The target is a Dabb family protein from Brachymonas.

Target sequence: MIKHIVIWSLHNPADAPRMKELLESCRHCVPGIITLEVGLRSDGLEANADIVLYSVFEDKAALDAYQDHPDHMAVKAKVKPMCSSRTVLDYAA

Starting nanobody, numbered sequentially along the chain: DVQLVESGGGSVQAGGSLRLSCAASGKIFDDYAMGWFRQAPGKEREGVAAGRVSRPKPYYADSVKGRFTVSLDNAENTVYLQMNSLKPEDTALYYCAAFESPGTRDDDDEEKDYWGQGTQVTVSS

Predicted starting complex, target first:
């Protein structure tokens, strides 16, 4: 399985709910997405960033299909201007 | 730098066909996913079709699957969109875009995406 973890900070924190909605719209865009979860800041928990994508793919091919899907590319184009930073860590588990 | 120039837009009656072309400057096909996107008046931009030379199976939005075909000509540095069985709801400004591969982090590098100016497709009923 491949874990695809992305953490963003936003120029405007008010964009977080919209960005979450956009990211979640890709949940079923390709076969082999096992988990796609978007987390925001929670009251009482430490955060030095604004949004996390926690996603799990069957294999590398499923991750690559997700990255290359036009629905995902359209979402990426919309969310990129909202973000001030992006950190990614992909790993096999 | 990458420049993208679309052509082939126009007006057609429902059921008709059009072929859009996107000429890319520079040597981009190995490192970029290429795709077509559209925006109708009052709507958000949406993905239509995308492909990559290194992964030859293209992907399509559900609304166009079976009617539209994207193809990449690496020798001509050009992406095509063949649009058949056009419907009035296909009316939109169509953009070509190139997306740099997700890579390892670079210090000053941002992932770059490049967009053309768009070509209008109008489908009358």
């Amino acid at each position: 399985m491949i874990k695809h973890i992305v953490i963003w900070s936003l120029h405007n924190p008010a964009d977080a709910p919209r960005m979450k909605e956009l990211l979640e719209s890709c949940r079923h865009c390709v076969p082999g997405i096992i988990t796609l979860e978007v987390g925001l800041r929670s009251d009482g928990l430490e955060a030095n960033a604004d949004i996390v994508l926690y996603s799990v793919f069957e294999d590398k091919a499923a991750l690559d299909a997700y990255q290359d899907h036009p629905d995902h590319m359209a979402v990426k184009a919309k969310v990129k201007p909202m973000c001030s930073s992006r950190t990614v860590l992909d790993y096999a588990a | 730098d990458v420049q993208l120039v679309e052509s082939g837009g126009g007006s057609v009656q429902a059921g008709g066909s059009l072929r859009l072309s996107c000429a890319a400057s520079g040597k981009i096909f190995d490192d970029y996913a290429m795709g077509w996107f559209r925006q109708a008046p009052g709507k958000e931009r949406e993905g239509v079709a995308a492909g990559r030379v290194s992964r030859p199976k293209p992907y399509y939005a559900d609304s166009v699957k079976g009617r539209f075909t994207v193809s990449l000509d690496n020798a001509e540095n050009t992406v095509y969109l063949q649009m058949n069985s056009l419907k009035p709801e296909d009316t939109a400004l169509y953009y070509c875009a190139a997306f740099e591969s997700p890579g390892t982090r670079d210090d000053d590098d941002e992932e770059k995406d490049y967009w053309g100016q768009g070509t209008q497709v109008t489908v009358s009923s």

All structures and effects on binding described here are computed predictions, not measurements.

## Step 1: A33I

With A33I in CDR1, predicted affinity is higher. Alanine touches only target M73, whereas isoleucine also reaches target D68, although binder A50 loses its M73 contact. The larger nonpolar side chain probably fills the space beside the methionine better. This becomes the working design.

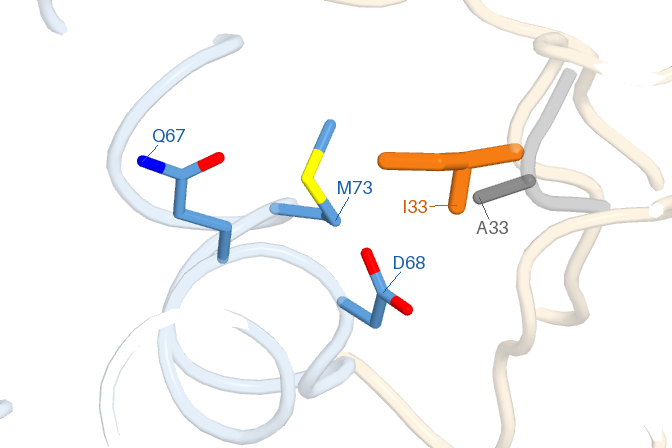
A33I beside target Q67, D68 and M73, with the old side chain gray, the new one orange and target residues blue. In every panel, a dashed line is a polar contact in that particular model; some don't hold up in repeat predictions, and the text doesn't count them.

## Step 2: R52K+R55K

The R52K+R55K variant is predicted to bind far more weakly. Both CDR2 arginines form salt bridges with target D68, and R55 also pairs with target D64. The lysines keep only the bridge from position 55 to D64. Charge is conserved, so arginine's reach and broad guanidinium group may matter at one or both sites. The pair is dropped.

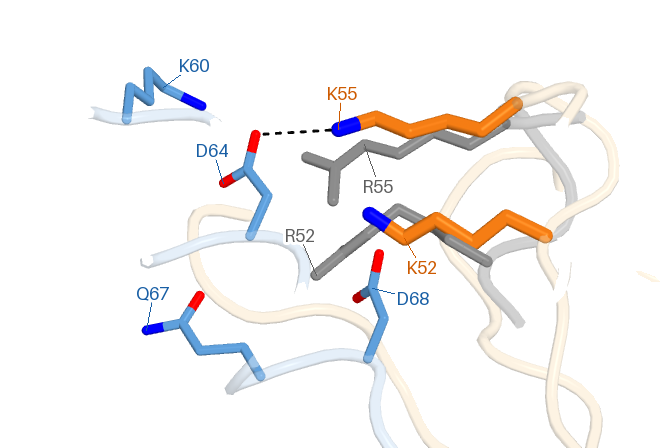
R52K+R55K with target K60, D64, Q67 and D68.

## Step 3: E111P

E111P in CDR3 reduces predicted binding. Proline preserves the backbone hydrogen bond to target K80 but gives up the packing against it and the salt bridge to target K76. An acid seems to suit these lysines, and E111 stays.

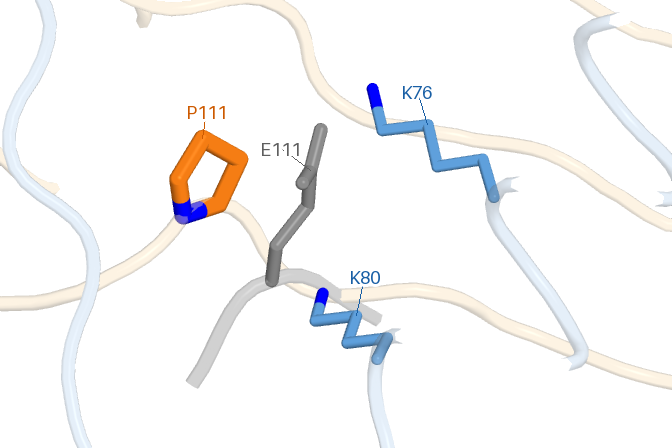
E111P near target K76 and K80.

## Step 4: I33H+K112W

I33H+K112W has a strongly negative predicted effect, and no reliable complex emerges. I33 lies against target D68 and M73, while binder K112 only grazes target K80. Either new ring might be hard to accommodate, and neither is kept.

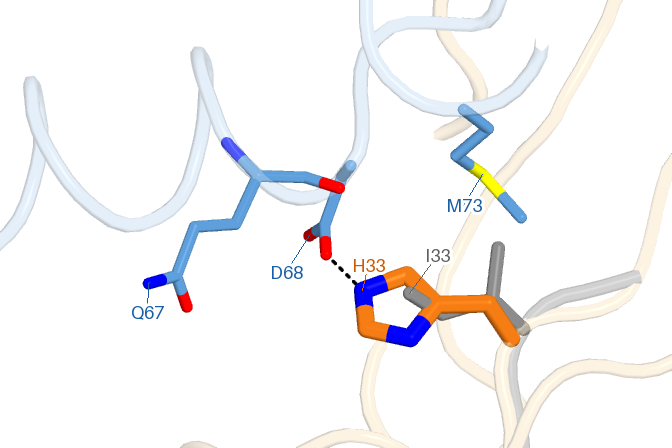
I33H with target Q67, D68 and M73.

## Step 5: S101I+D109E

Predicted binding is improved by S101I+D109E. Neither CDR3 position holds a steady target contact before or after. Elsewhere, binder A50 regains target M73 and binder F99 reaches target A77, while binder R52 stops packing against target D68. The effect may be indirect, through the shape of the loop. Both substitutions join the working design.

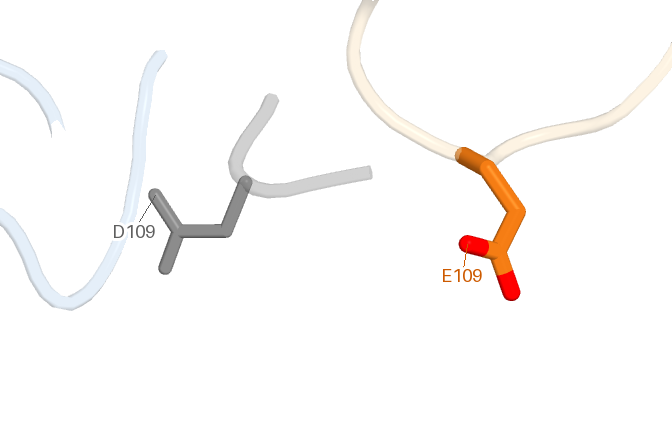
D109E, with the old binder laid onto the new pose and no target residue near enough to draw.

## Step 6: R55K+F99T

R55K+F99T is predicted to be very damaging. K55 holds target D64 but loses D68. T99 still touches target M73 and adds a hydrogen bond to target K76, but loses target A77, and binder A50 again parts from M73. A small polar residue may replace the phenyl ring poorly, though the two effects are entangled. The working design stands.

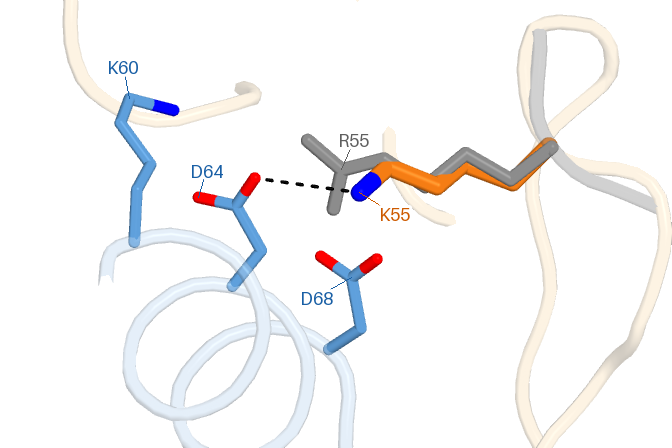
R55K with target K60, D64 and D68.

## Step 7: G35T+A50H

Predicted affinity is much lower with G35T+A50H, which yields no dependable pose. In the working design, G35 skims target M73 and A50 sits against target P70 and M73. Enlarging these small residues plausibly crowds that surface, and both stay as they are.

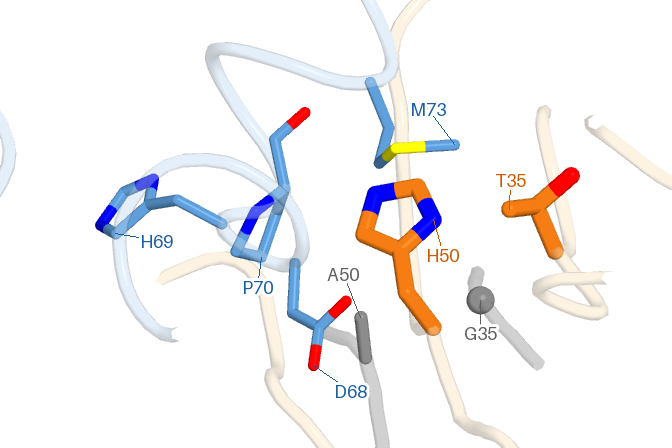
G35T+A50H with target D68, H69, P70 and M73.

## Step 8: P58R+E110D

With P58R+E110D, the nanobody is predicted to bind more tightly. Position 58 in CDR2 has no stable target contact as either residue. E110 packs against target R86, whereas the shorter aspartate only brushes target K80, and binder I33 loses target D68. These contacts do not explain the gain. Both substitutions are carried forward.

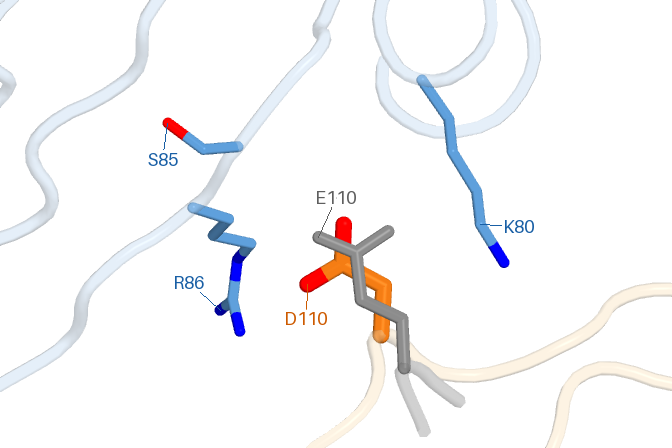
E110D near target K80, S85 and R86.

## Step 9: I33A+E111P

The predicted effect of I33A+E111P is negative. Alanine hardly reaches target M73, and proline loses both the salt bridge to target K76 and the backbone hydrogen bond to target K80. This agrees with steps 1 and 3, which separately favor isoleucine and glutamate, and both are retained.

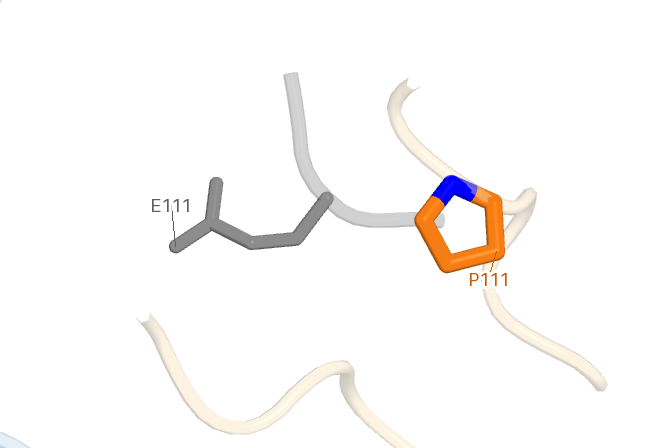
E111P, with the old binder laid onto the new pose and no target residue within drawing range.

## Step 10: I33E+Y59M

I33E+Y59M lowers predicted affinity. M59 keeps the tyrosine's contacts with target A65, D68 and H69. E33 still touches target M73 but brings a negative charge against target D68, a likely repulsion. Farther off, the binder loses its links from E44 to target R18, R45 to target K78 and A50 to target P70. The pair is set aside.

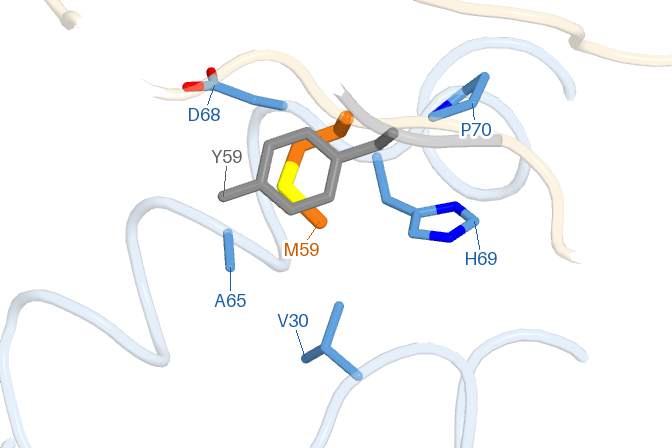
Y59M among target V30, A65, D68, H69 and P70.

## Step 11: A50D+D113K

A50D+D113K is predicted to be severely damaging, leaving no credible pose. The first substitution puts a charge where alanine meets nonpolar target P70 and M73. The second replaces the acidic partner of target K80 with another lysine. Either could account for the result, and neither is adopted.

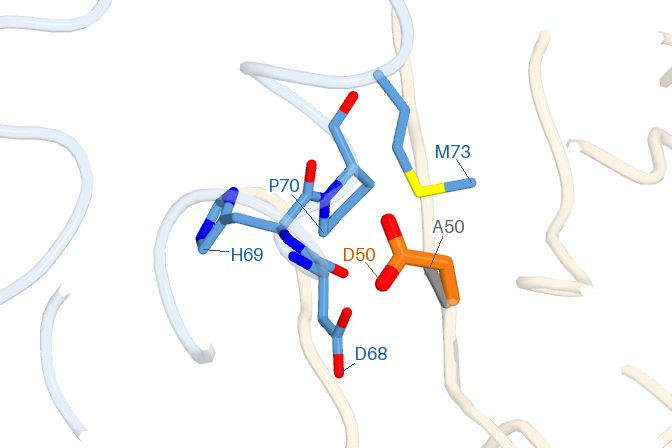
A50D with target D68, H69, P70 and M73, the variant laid onto the earlier design's pose.

## Step 12: D110E

Predicted binding is essentially unchanged by D110E. The longer glutamate rests against target K80, which aspartate only grazes. Either acid appears to serve, suggesting that P58R supplied most of the gain in step 8. The working design keeps D110.

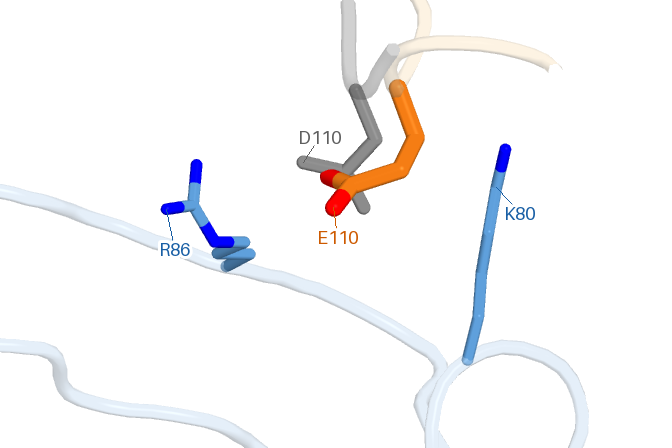
D110E near target K80 and R86.

## Step 13: I33F+R55F

For I33F+R55F, predicted binding is sharply reduced and no trustworthy pose is found. Phenylalanine cannot make R55's salt bridges to target D64 and D68, and a ring at position 33 may be too bulky beside target M73. Both are discarded.

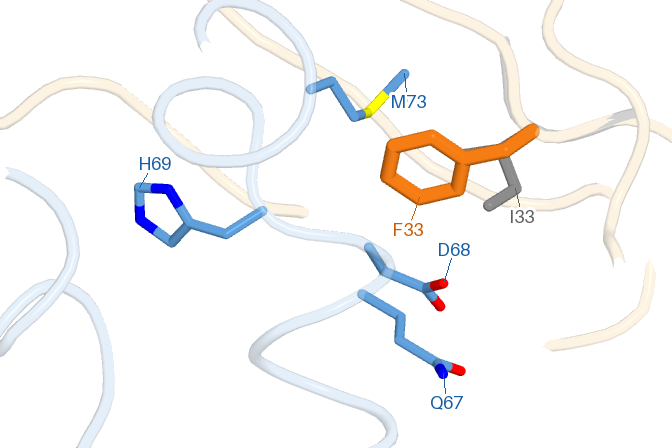
I33F with target Q67, D68, H69 and M73, the variant laid onto the earlier design's pose.

## Step 14: I33E+Y59I

The I33E+Y59I variant is predicted to bind much more weakly, with no settled pose. It differs from the milder step 10 variant only at position 59. Alongside E33, at least, branched isoleucine seems less able than flexible methionine to cover target A65, D68 and H69 as tyrosine does. I33 and Y59 remain.

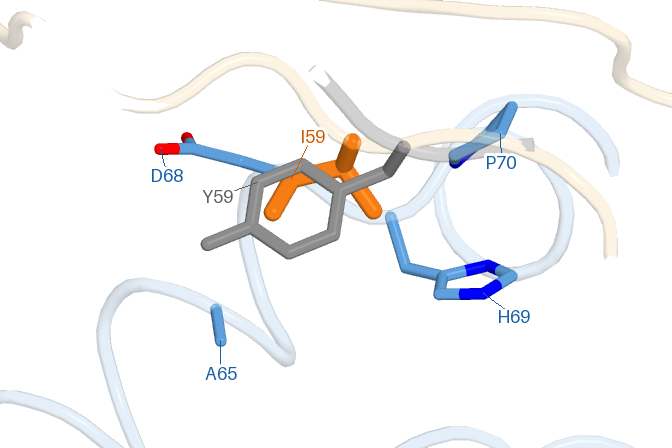
Y59I with target A65, D68, H69 and P70.

## Step 15: A50V+F99I

A50V+F99I greatly lowers predicted affinity, and the complex cannot be placed with confidence. A50 and F99 flank target M73, also touching target P70 and A77 respectively. Both replacements are nonpolar, so shape probably matters as well as hydrophobicity. Neither is kept.

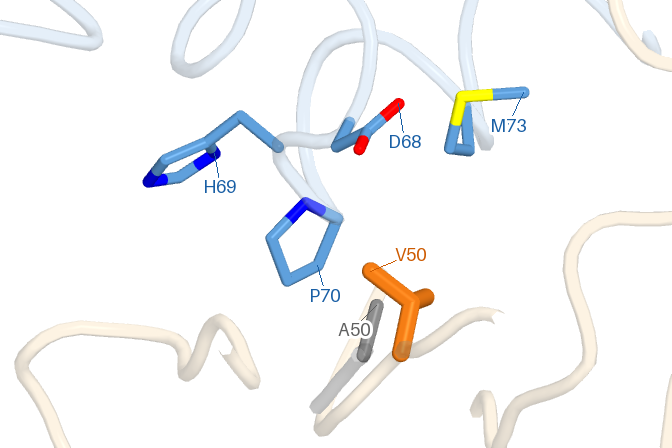
A50V with target D68, H69, P70 and M73.

## Step 16: I33A+F99I

The predicted effect of I33A+F99I is strongly negative. Both smaller residues still touch target M73, but position 99 loses target A77. Binder E111 loses its salt bridge to target K76, which instead makes a backbone hydrogen bond with binder E100. Trimming two side chains around the methionine likely loosens the fit, and the pair is rejected.

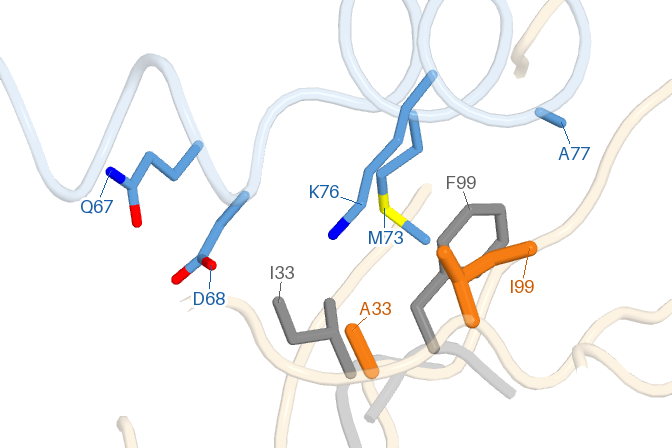
I33A+F99I with target Q67, D68, M73, K76 and A77.

## Step 17: F99Y

F99Y reduces predicted binding. Tyrosine keeps target M73, hydrogen-bonds to its backbone and touches target K76, but no longer meets target A77. Binder I33 and P102 gain contacts with target D68 and Q67 respectively, yet these do not compensate. The site seems to prefer a plain phenyl ring reaching A77, and F99 stays.

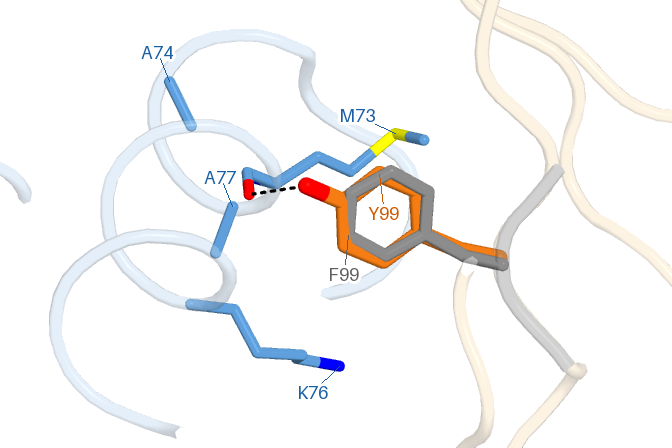
F99Y with target M73, A74, K76 and A77.

## Step 18: R55K

R55K alone is predicted to be tolerated, with little change in affinity. Lysine keeps the salt bridge to target D64, loses the one to D68 and avoids arginine's close approach to positively charged target K60. Binder E111 also gains a bridge to target R86. This points to R52K and F99T as the likelier causes of the losses in steps 2 and 6, though those backgrounds differ. R55 is retained.

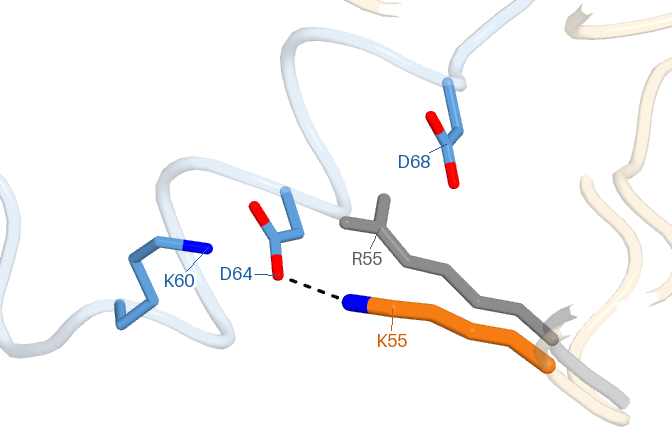
R55K beside target K60, D64 and D68.

## Step 19: G35L+R55M

Predicted affinity is far lower with G35L+R55M. Uncharged M55 makes no salt bridges and only skims target D64 and D68. L35 presses against target M73, but binder I33 loses that residue, A50 loses target P70 and R45 loses its backbone hydrogen bond to target K78. Leucine may wedge the surfaces apart, although its effect cannot be separated from the lost charge. The pair is dropped.

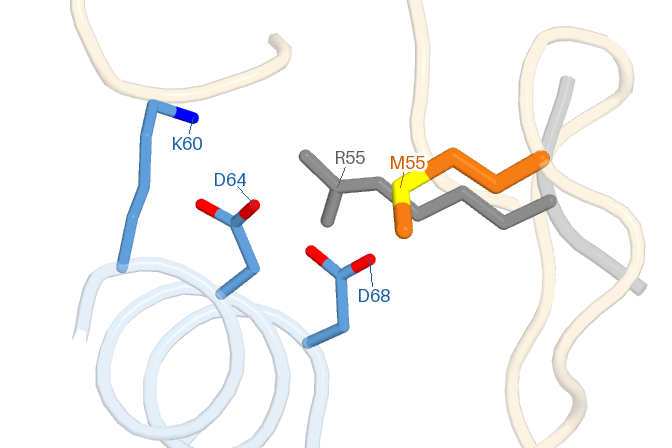
R55M with target K60, D64 and D68.

## The final design

The best design overall dates from step 8 and carries A33I+P58R+S101I+D109E+E110D. It is predicted to bind far more tightly than the starting nanobody, with a confidently modelled interface.

Final sequence: DVQLVESGGGSVQAGGSLRLSCAASGKIFDDYIMGWFRQAPGKEREGVAAGRVSRPKRYYADSVKGRFTVSLDNAENTVYLQMNSLKPEDTALYYCAAFEIPGTRDDDEDEKDYWGQGTQVTVSS

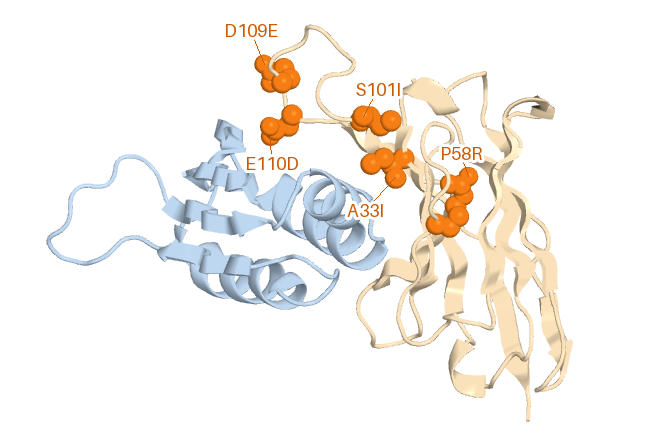
The final complex, with the target pale blue, the binder pale orange and side chains that differ from the start as orange spheres.

## What this target wants

The predictions favor a close nonpolar fit around M73 on the target's largely helical face. Binder I33, F37, A50 and F99 surround it, with the last three extending to target A74, P70 and A77 respectively. Isoleucine is preferred to alanine at 33, and phenylalanine to tyrosine at 99. Binder positions 35 and 50 appear best left small, though they were only changed in pairs. Nearby, binder Y59 covers target A65, D68 and H69, and binder Y60 makes a backbone hydrogen bond with H69.

Around this core, the predictions favor complementary charges. Target D64 and D68 suit arginine at binder position 52 and arginine or lysine at 55. Target K76 and K80 suit binder E111 and D113, while framework E44 pairs with target R18 and K78. Binder R58 and the I101 and E109 pair accompany predicted gains without steady contacts of their own.

The changes to avoid, on these predictions, are added bulk at binder positions 35 and 50, rings or an acid at 33, smaller or more polar residues at 99, and anything that removes or reverses the charges facing the target's acids and lysines.